Mutations in a nanobody directed against NrdH-redoxin

Target, NrdH-redoxin from Euryarchaeota: MVIKIFTLPNCPHCKILKDKIRSVGIPFKELDMEDPDCMTDLIMDGVYVKEGPVLFIDGRYYTHDQIFDKQNNLSQEISRIFDSWTKNL

Starting nanobody: QVQLQESGGGLVQPGGSLRLSCAASGSISSINVMGWYRQTPGNQRELVATIISNGYTAYADSLKGRFTISRENAENTVYLQMNSLKPEDTAIYYCKYAELSNRGNGPQYWGQGTQVTVSS

Predicted starting complex, target first:
């Protein structure tokens, strides 16, 4: 399982997402969205956003609005994924 | 609202060259991505090349350096120079325009497609 979080400086939702994944105990790689190579990779993979976080799980990307709902809670889709990780622990 | 007009397709012999053009019009963002995709019957569209408004380019690994993407930002036009064409390059070539948005994917627009046929 490969998990990446694309982040920006001064990004509160990036911190929230990192803290939630850390609390589950799953390792991830943090990548800087201000790095042109990272931005080019996102664009090549069909991710067209200026703000983070962007979450990558085993070949699929999730943008901020897919990660968090309008109440700034984890979306149902992301919550189900995290729940599946805790079931295997 | 963005409209894309492709041109430059046609019939060409193996080993020949074509230059595709795609002009974008309408409400054009200063930060955008344009690119070329191609599609054969029964298959998904595949990436050929992309170019960001800042000039950064990327190509599908399978191109072997035969294709070059470029852009003229003043005209919002991108070009695909295709050299050493092979019958396998026969496809409909589509221009794509995308904009970056803050927290969700920005809008994406496709051209109508232009046919490229490489045949002896």

The site combines helical target residues (P36, M39, T40, I43, M44, H64 and D65) with loop residues (G46 to E51, and T63). The nanobody's V33 and I52 rest against target I43, its L47 and A58 against M44, and its Y56 against P36. Its CDR3 runs along target Y48 to E51 and reaches H64 and D65. Residues are numbered sequentially along each chain, not by an antibody scheme. All structures and binding outcomes here are computational estimates, and none has been measured. Each round mutates the running best and is compared with it.

Round 1 changes S to F at position 101 and G to P at position 104, both in CDR3. Binding is predicted to be far weaker. S101 forms backbone hydrogen bonds with target Y48 and K50, while G104 only grazes Y48, V49, T63 and D65. The variant has no reliable modelled pose, so its contacts are unknown. A bulky ring or a rigid proline could disturb the loop, but the two effects cannot be separated.

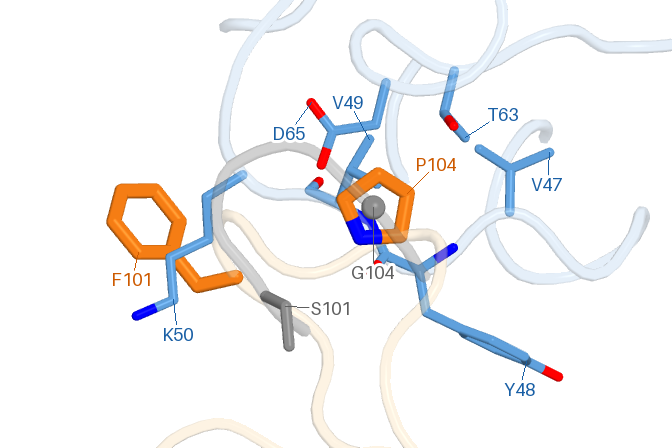
S101F and G104P, overlaid on the earlier pose near target Y48, K50, T63 and D65, with old side chains in gray, new ones in orange and target residues in blue. Throughout, dashed lines are the polar contacts of just the one model drawn; the description keeps to bonds found in a majority of the models.

Round 2 changes A to V at CDR3 position 98. The variant is expected to bind about as tightly as the running best. Both side chains lie against target Y48, so the extra methyl groups seem to fit without finding a new partner. A98 is kept.

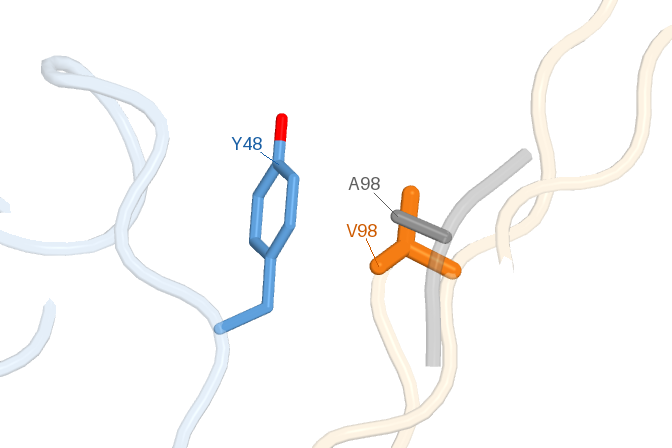
A98V beside target Y48.

Round 3 changes V to I at position 33 in CDR1. The prediction classes this mutation as affinity-enhancing. Valine contacts target I43, and the longer isoleucine reaches Y48 as well. Nearby, the nanobody's K96 settles against Y48, while its L100 loses contact with V49. Fuller nonpolar packing between target I43 and Y48 probably accounts for the gain, and I33 is carried forward.

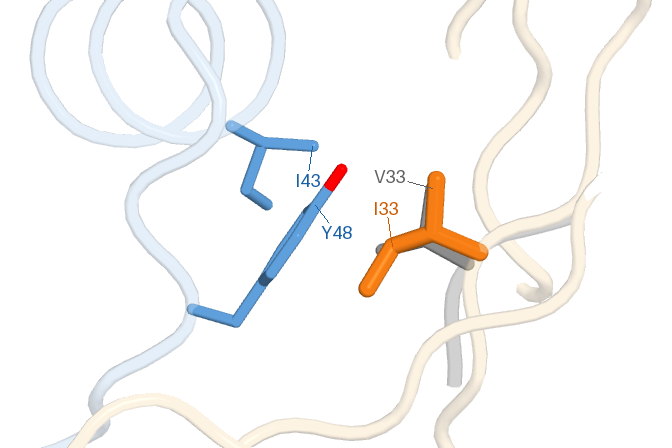
V33I with target I43 and Y48.

Round 4 changes A to V at CDR2 position 58 and N to R at CDR3 position 105. The computed result is a large setback. A58 sits against target M44, and N105 lies on Y48 while hydrogen bonding to the backbone of G46 and Y48. With the mutations, the nanobody cannot be placed with confidence. Arginine may be too long to reproduce the bonds of a short amide, although crowding by valine at M44 is also possible.

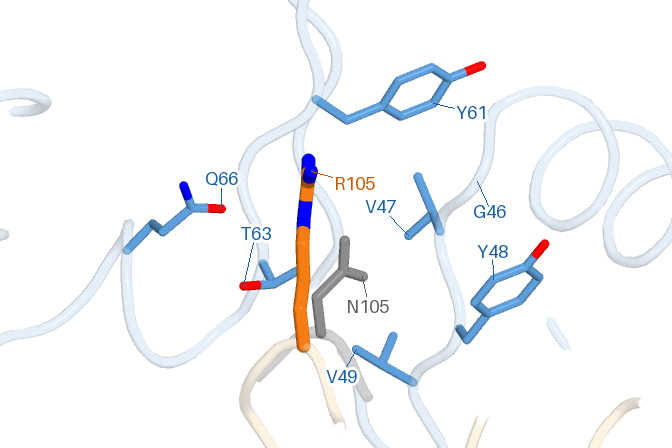
N105R near target G46, V47, Y48 and V49.

Round 5 changes N to V at position 102 and R to T at position 103. The predicted binding outlook is strongly negative. These CDR3 residues both contact target E51, with R103 forming a salt bridge to it and also lying against H64. Their backbones bond to the target too, N102 at K50 and E51, and R103 at H64 and D65. No dependable complex emerges for the variant. Adjacent beta-branched residues may distort this turn, but neither is tested alone.

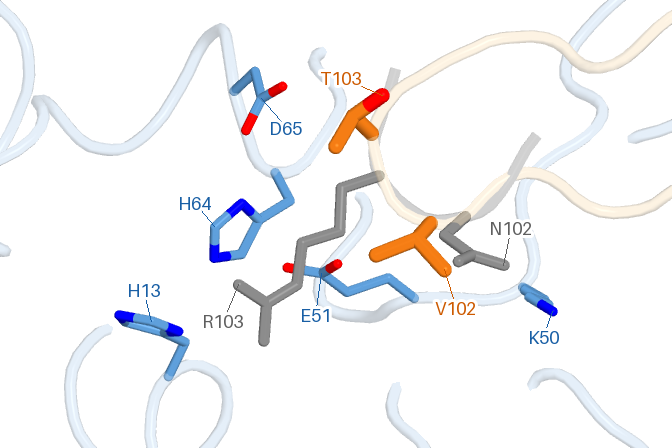
N102V and R103T near target K50, E51, H64 and D65.

Round 6 changes G to S at CDR3 position 104. Modelled binding becomes stronger. Like glycine, serine only brushes target Y48, V49, T63 and D65, so the contacts do not explain the gain. Serine might limit the loop's flexibility while remaining small enough to fit. S104 joins the running best.

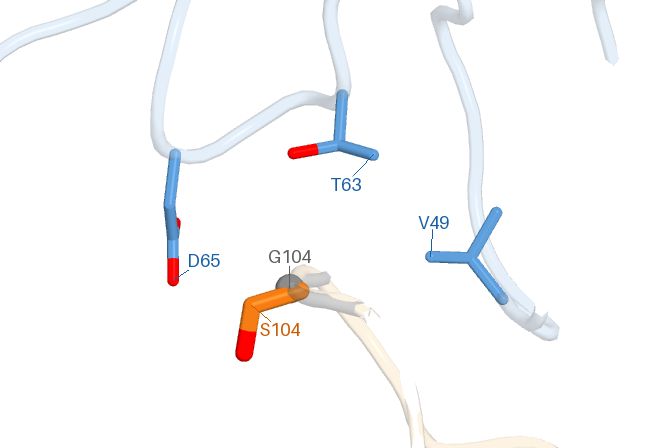
G104S near target V49, T63 and D65.

Round 7 changes Y to F at CDR2 position 56 and S to L at position 104. The variant is predicted to bind much more loosely than the running best. Y56 rests on target P36, and S104 lies close to the target while hardly engaging it. The new pose is too uncertain to read. Phenylalanine retains the ring that meets P36, making leucine's bulk the likelier cause, though the pair does not establish this.

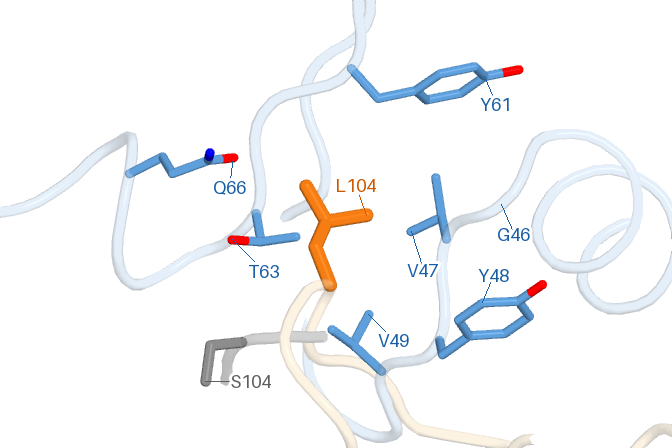
S104L, overlaid on the earlier pose near target Y48, V49 and T63.

Round 8 changes S to M at position 104 alone. The mutation is computed to be strongly affinity-lowering. Serine's light contact with target Y48, V49, T63 and D65 gives way to a complex with no trustworthy arrangement. Since even a flexible chain fares poorly, the position appears to need a small residue, consistent with the earlier leucine variant. Sparse contact need not mean spare room.

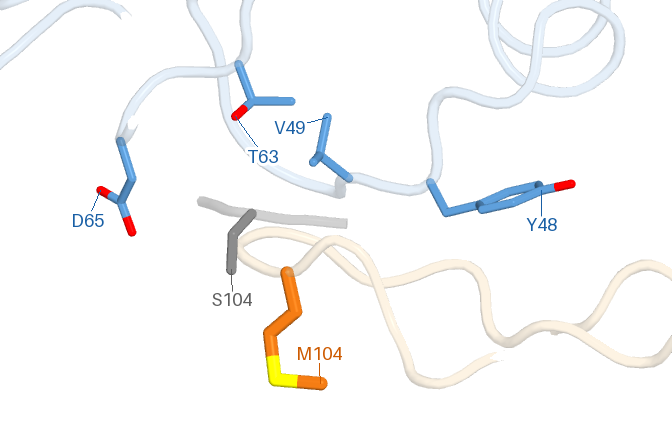
S104M, overlaid on the earlier pose near target Y48, V49, T63 and D65.

Round 9 changes I to V at CDR2 position 52 and L to H at CDR3 position 100. In the prediction, this is a major setback. I52 contacts target I43, and L100 lies against I43, Y48 and K50. The variant finds no convincing pose. Polar histidine may suit this largely nonpolar patch poorly, but the change at position 52 is not ruled out.

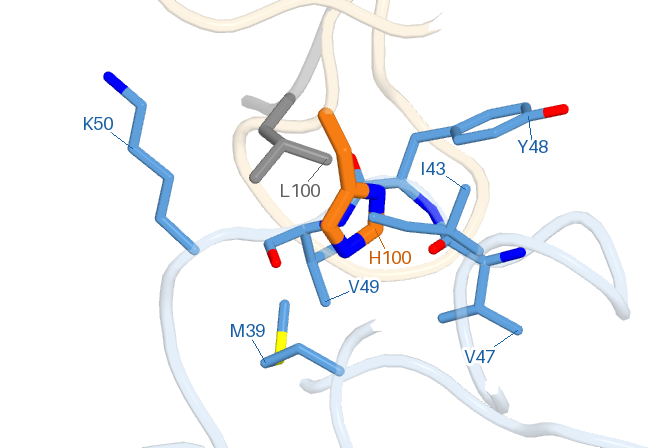
L100H, overlaid on the earlier pose near target M39, I43, Y48 and K50.

Round 10 changes S to L at position 101. The computed outlook for binding is very unfavorable. Serine's backbone pairs with that of target Y48 and K50, whereas the leucine variant cannot be docked reliably. Leucine has the same backbone groups, so its side chain probably obstructs the approach or alters the loop's shape. Phenylalanine may have done likewise in round 1.

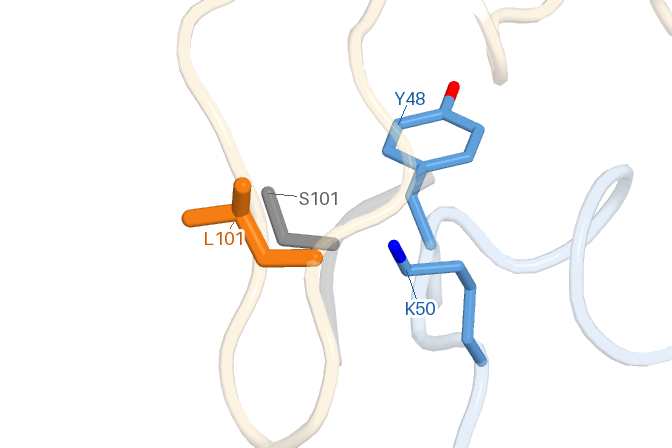
S101L with target Y48 and K50.

Round 11 changes R to Y at position 103. Predicted binding is about the same. Tyrosine gives up the salt bridge to target E51 but keeps the packing against E51 and H64 and the backbone bond to D65. It also leans on D65 and adds a backbone hydrogen bond involving T63. The charge therefore seems dispensable when a large side chain supplies other contacts. R103 is retained.

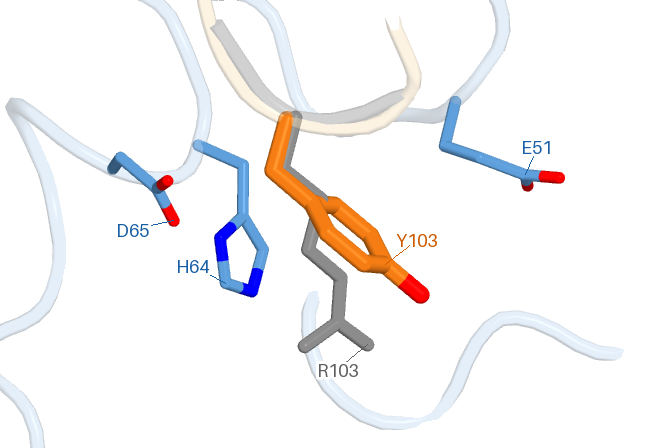
R103Y with target E51, H64 and D65.

Round 12 changes T to D at CDR2 position 50 and G to W at CDR3 position 106. The variant is expected to bind far less tightly than the running best. T50 skims target M44, and G106 shares a backbone hydrogen bond with Y48. The variant's placement is unresolved. Aspartate brings charge toward a nonpolar surface, and tryptophan adds bulk where the backbones meet, so either could be responsible.

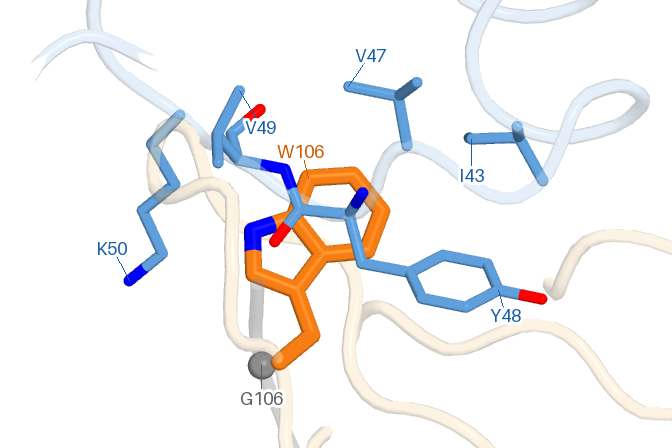
G106W, overlaid on the earlier pose near target I43, Y48 and K50.

Round 13 changes Y to F at position 56 and N to V at position 105. The pair is predicted to lower affinity sharply. Y56 covers target P36 and N105 bonds to the backbone of G46 and Y48, but the variant yields no credible pose. Valine cannot form side-chain hydrogen bonds. Together with round 4, this suggests that the asparagine matters, though each replacement comes with another mutation.

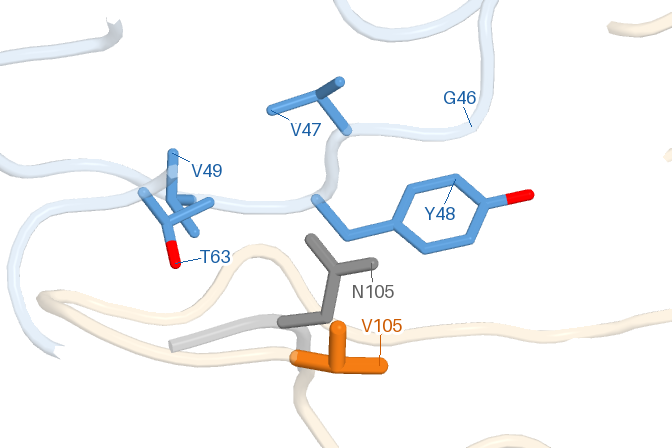
N105V near target G46, V47, Y48 and V49.

Round 14 changes L to G at position 100. The modelled effect is a severe setback. Leucine's contacts with target I43, Y48 and K50 have no side chain to sustain them in glycine, and the pose becomes indeterminate. Lost nonpolar burial and a floppier CDR3 are both plausible causes.

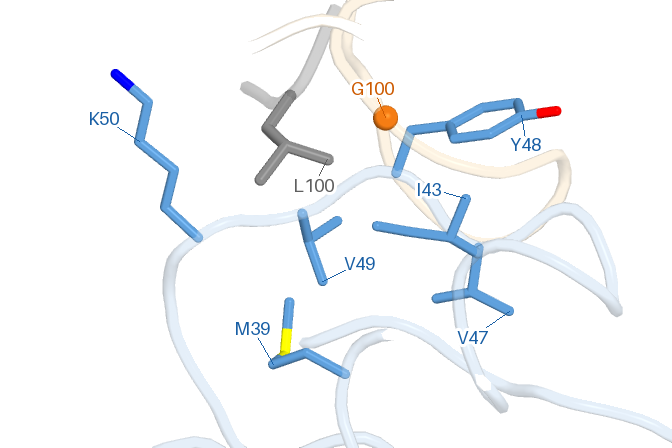
L100G, overlaid on the earlier pose near target M39, I43, Y48 and K50.

Round 15 changes I to P at position 52 and L to F at position 100. The predicted binding outlook is positive. Phenylalanine keeps leucine's contacts with target I43, Y48 and K50 and extends to M39 and V49. Proline largely withdraws from I43, and the nanobody's N105 no longer lies against Y48. Broader coverage by the ring is a plausible explanation that fits the glycine and histidine results, but proline may also contribute by shaping CDR2. Both mutations are carried forward.

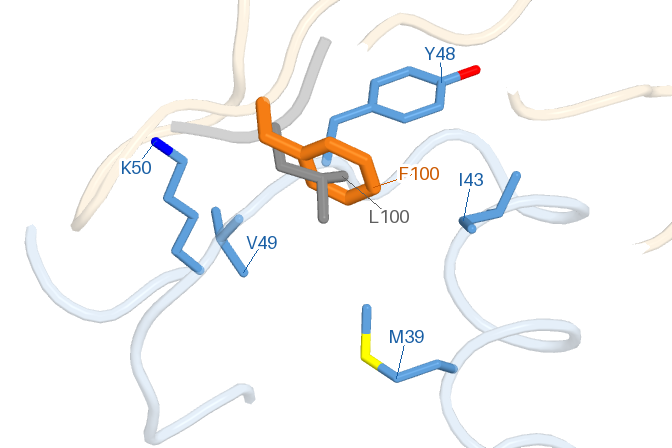
L100F with target M39, I43, Y48, V49 and K50.

Round 16 changes I to V at position 33 and T to V at position 50. Binding is computed to be stronger. Restored V33 now reaches both target I43 and Y48, as isoleucine did, so the extra length useful in round 3 may be unnecessary in these altered surroundings. T50 only skirts I43 and M44, whereas V50 sits firmly against I43. Exchanging a hydroxyl for a methyl suits that nonpolar surface, although neither mutation is isolated. Both are kept.

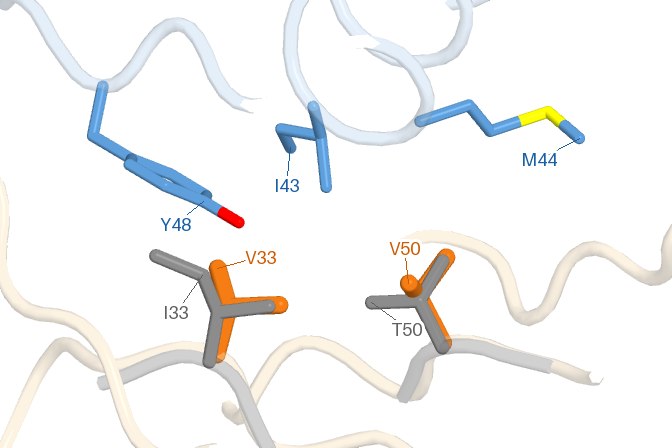
I33V and T50V with target I43, M44 and Y48.

The best design overall is the round 16 variant: QVQLQESGGGLVQPGGSLRLSCAASGSISSINVMGWYRQTPGNQRELVAVIPSNGYTAYADSLKGRFTISRENAENTVYLQMNSLKPEDTAIYYCKYAEFSNRSNGPQYWGQGTQVTVSS

It differs from the start by T50V, I52P, L100F and G104S, and is predicted to bind far better, with a confidently modelled interface. In this model, the nanobody's S104 hydrogen bonds to target D65, and its F100 no longer rests on M39.

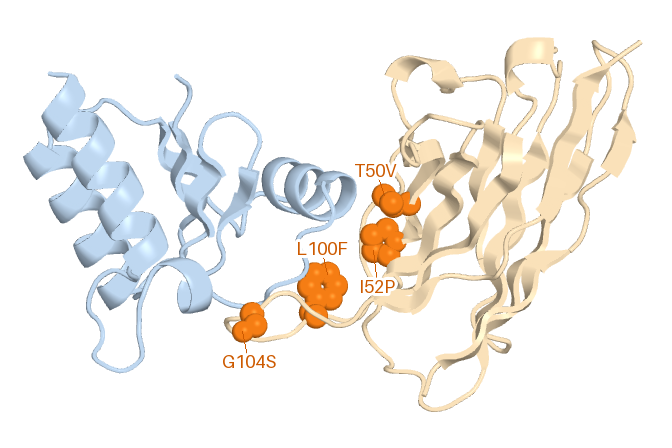
The whole final complex, with the target in pale blue, the nanobody in pale orange and side chains that differ from the start as orange spheres.

For this target, the predictions favor nonpolar coverage of I43 and Y48 combined with backbone pairing along Y48 to E51. On the nanobody, this means a large hydrophobic residue at position 100, valine or isoleucine at 33 depending on its neighbors, and probably valine at 50, with proline accommodated at 52. Alanine or valine serves at 98. L47 and A58 cover target M44, Y56 covers P36, and K96 and Q108 flank Y48, although their individual contributions are not established.

The predictions also favor small residues at nanobody positions 101 and 104, with serine the best tried at each, and accept arginine or tyrosine at 103 beside target E51 and H64. N102, N105 and G106 bond to the target backbone and are prudent to retain, though the evidence comes only from paired mutations. The clearest changes to avoid are bulk at 101 or 104 and loss of the side chain at 100. Histidine at 100 and aspartate at 50 are also suspect, with less certainty.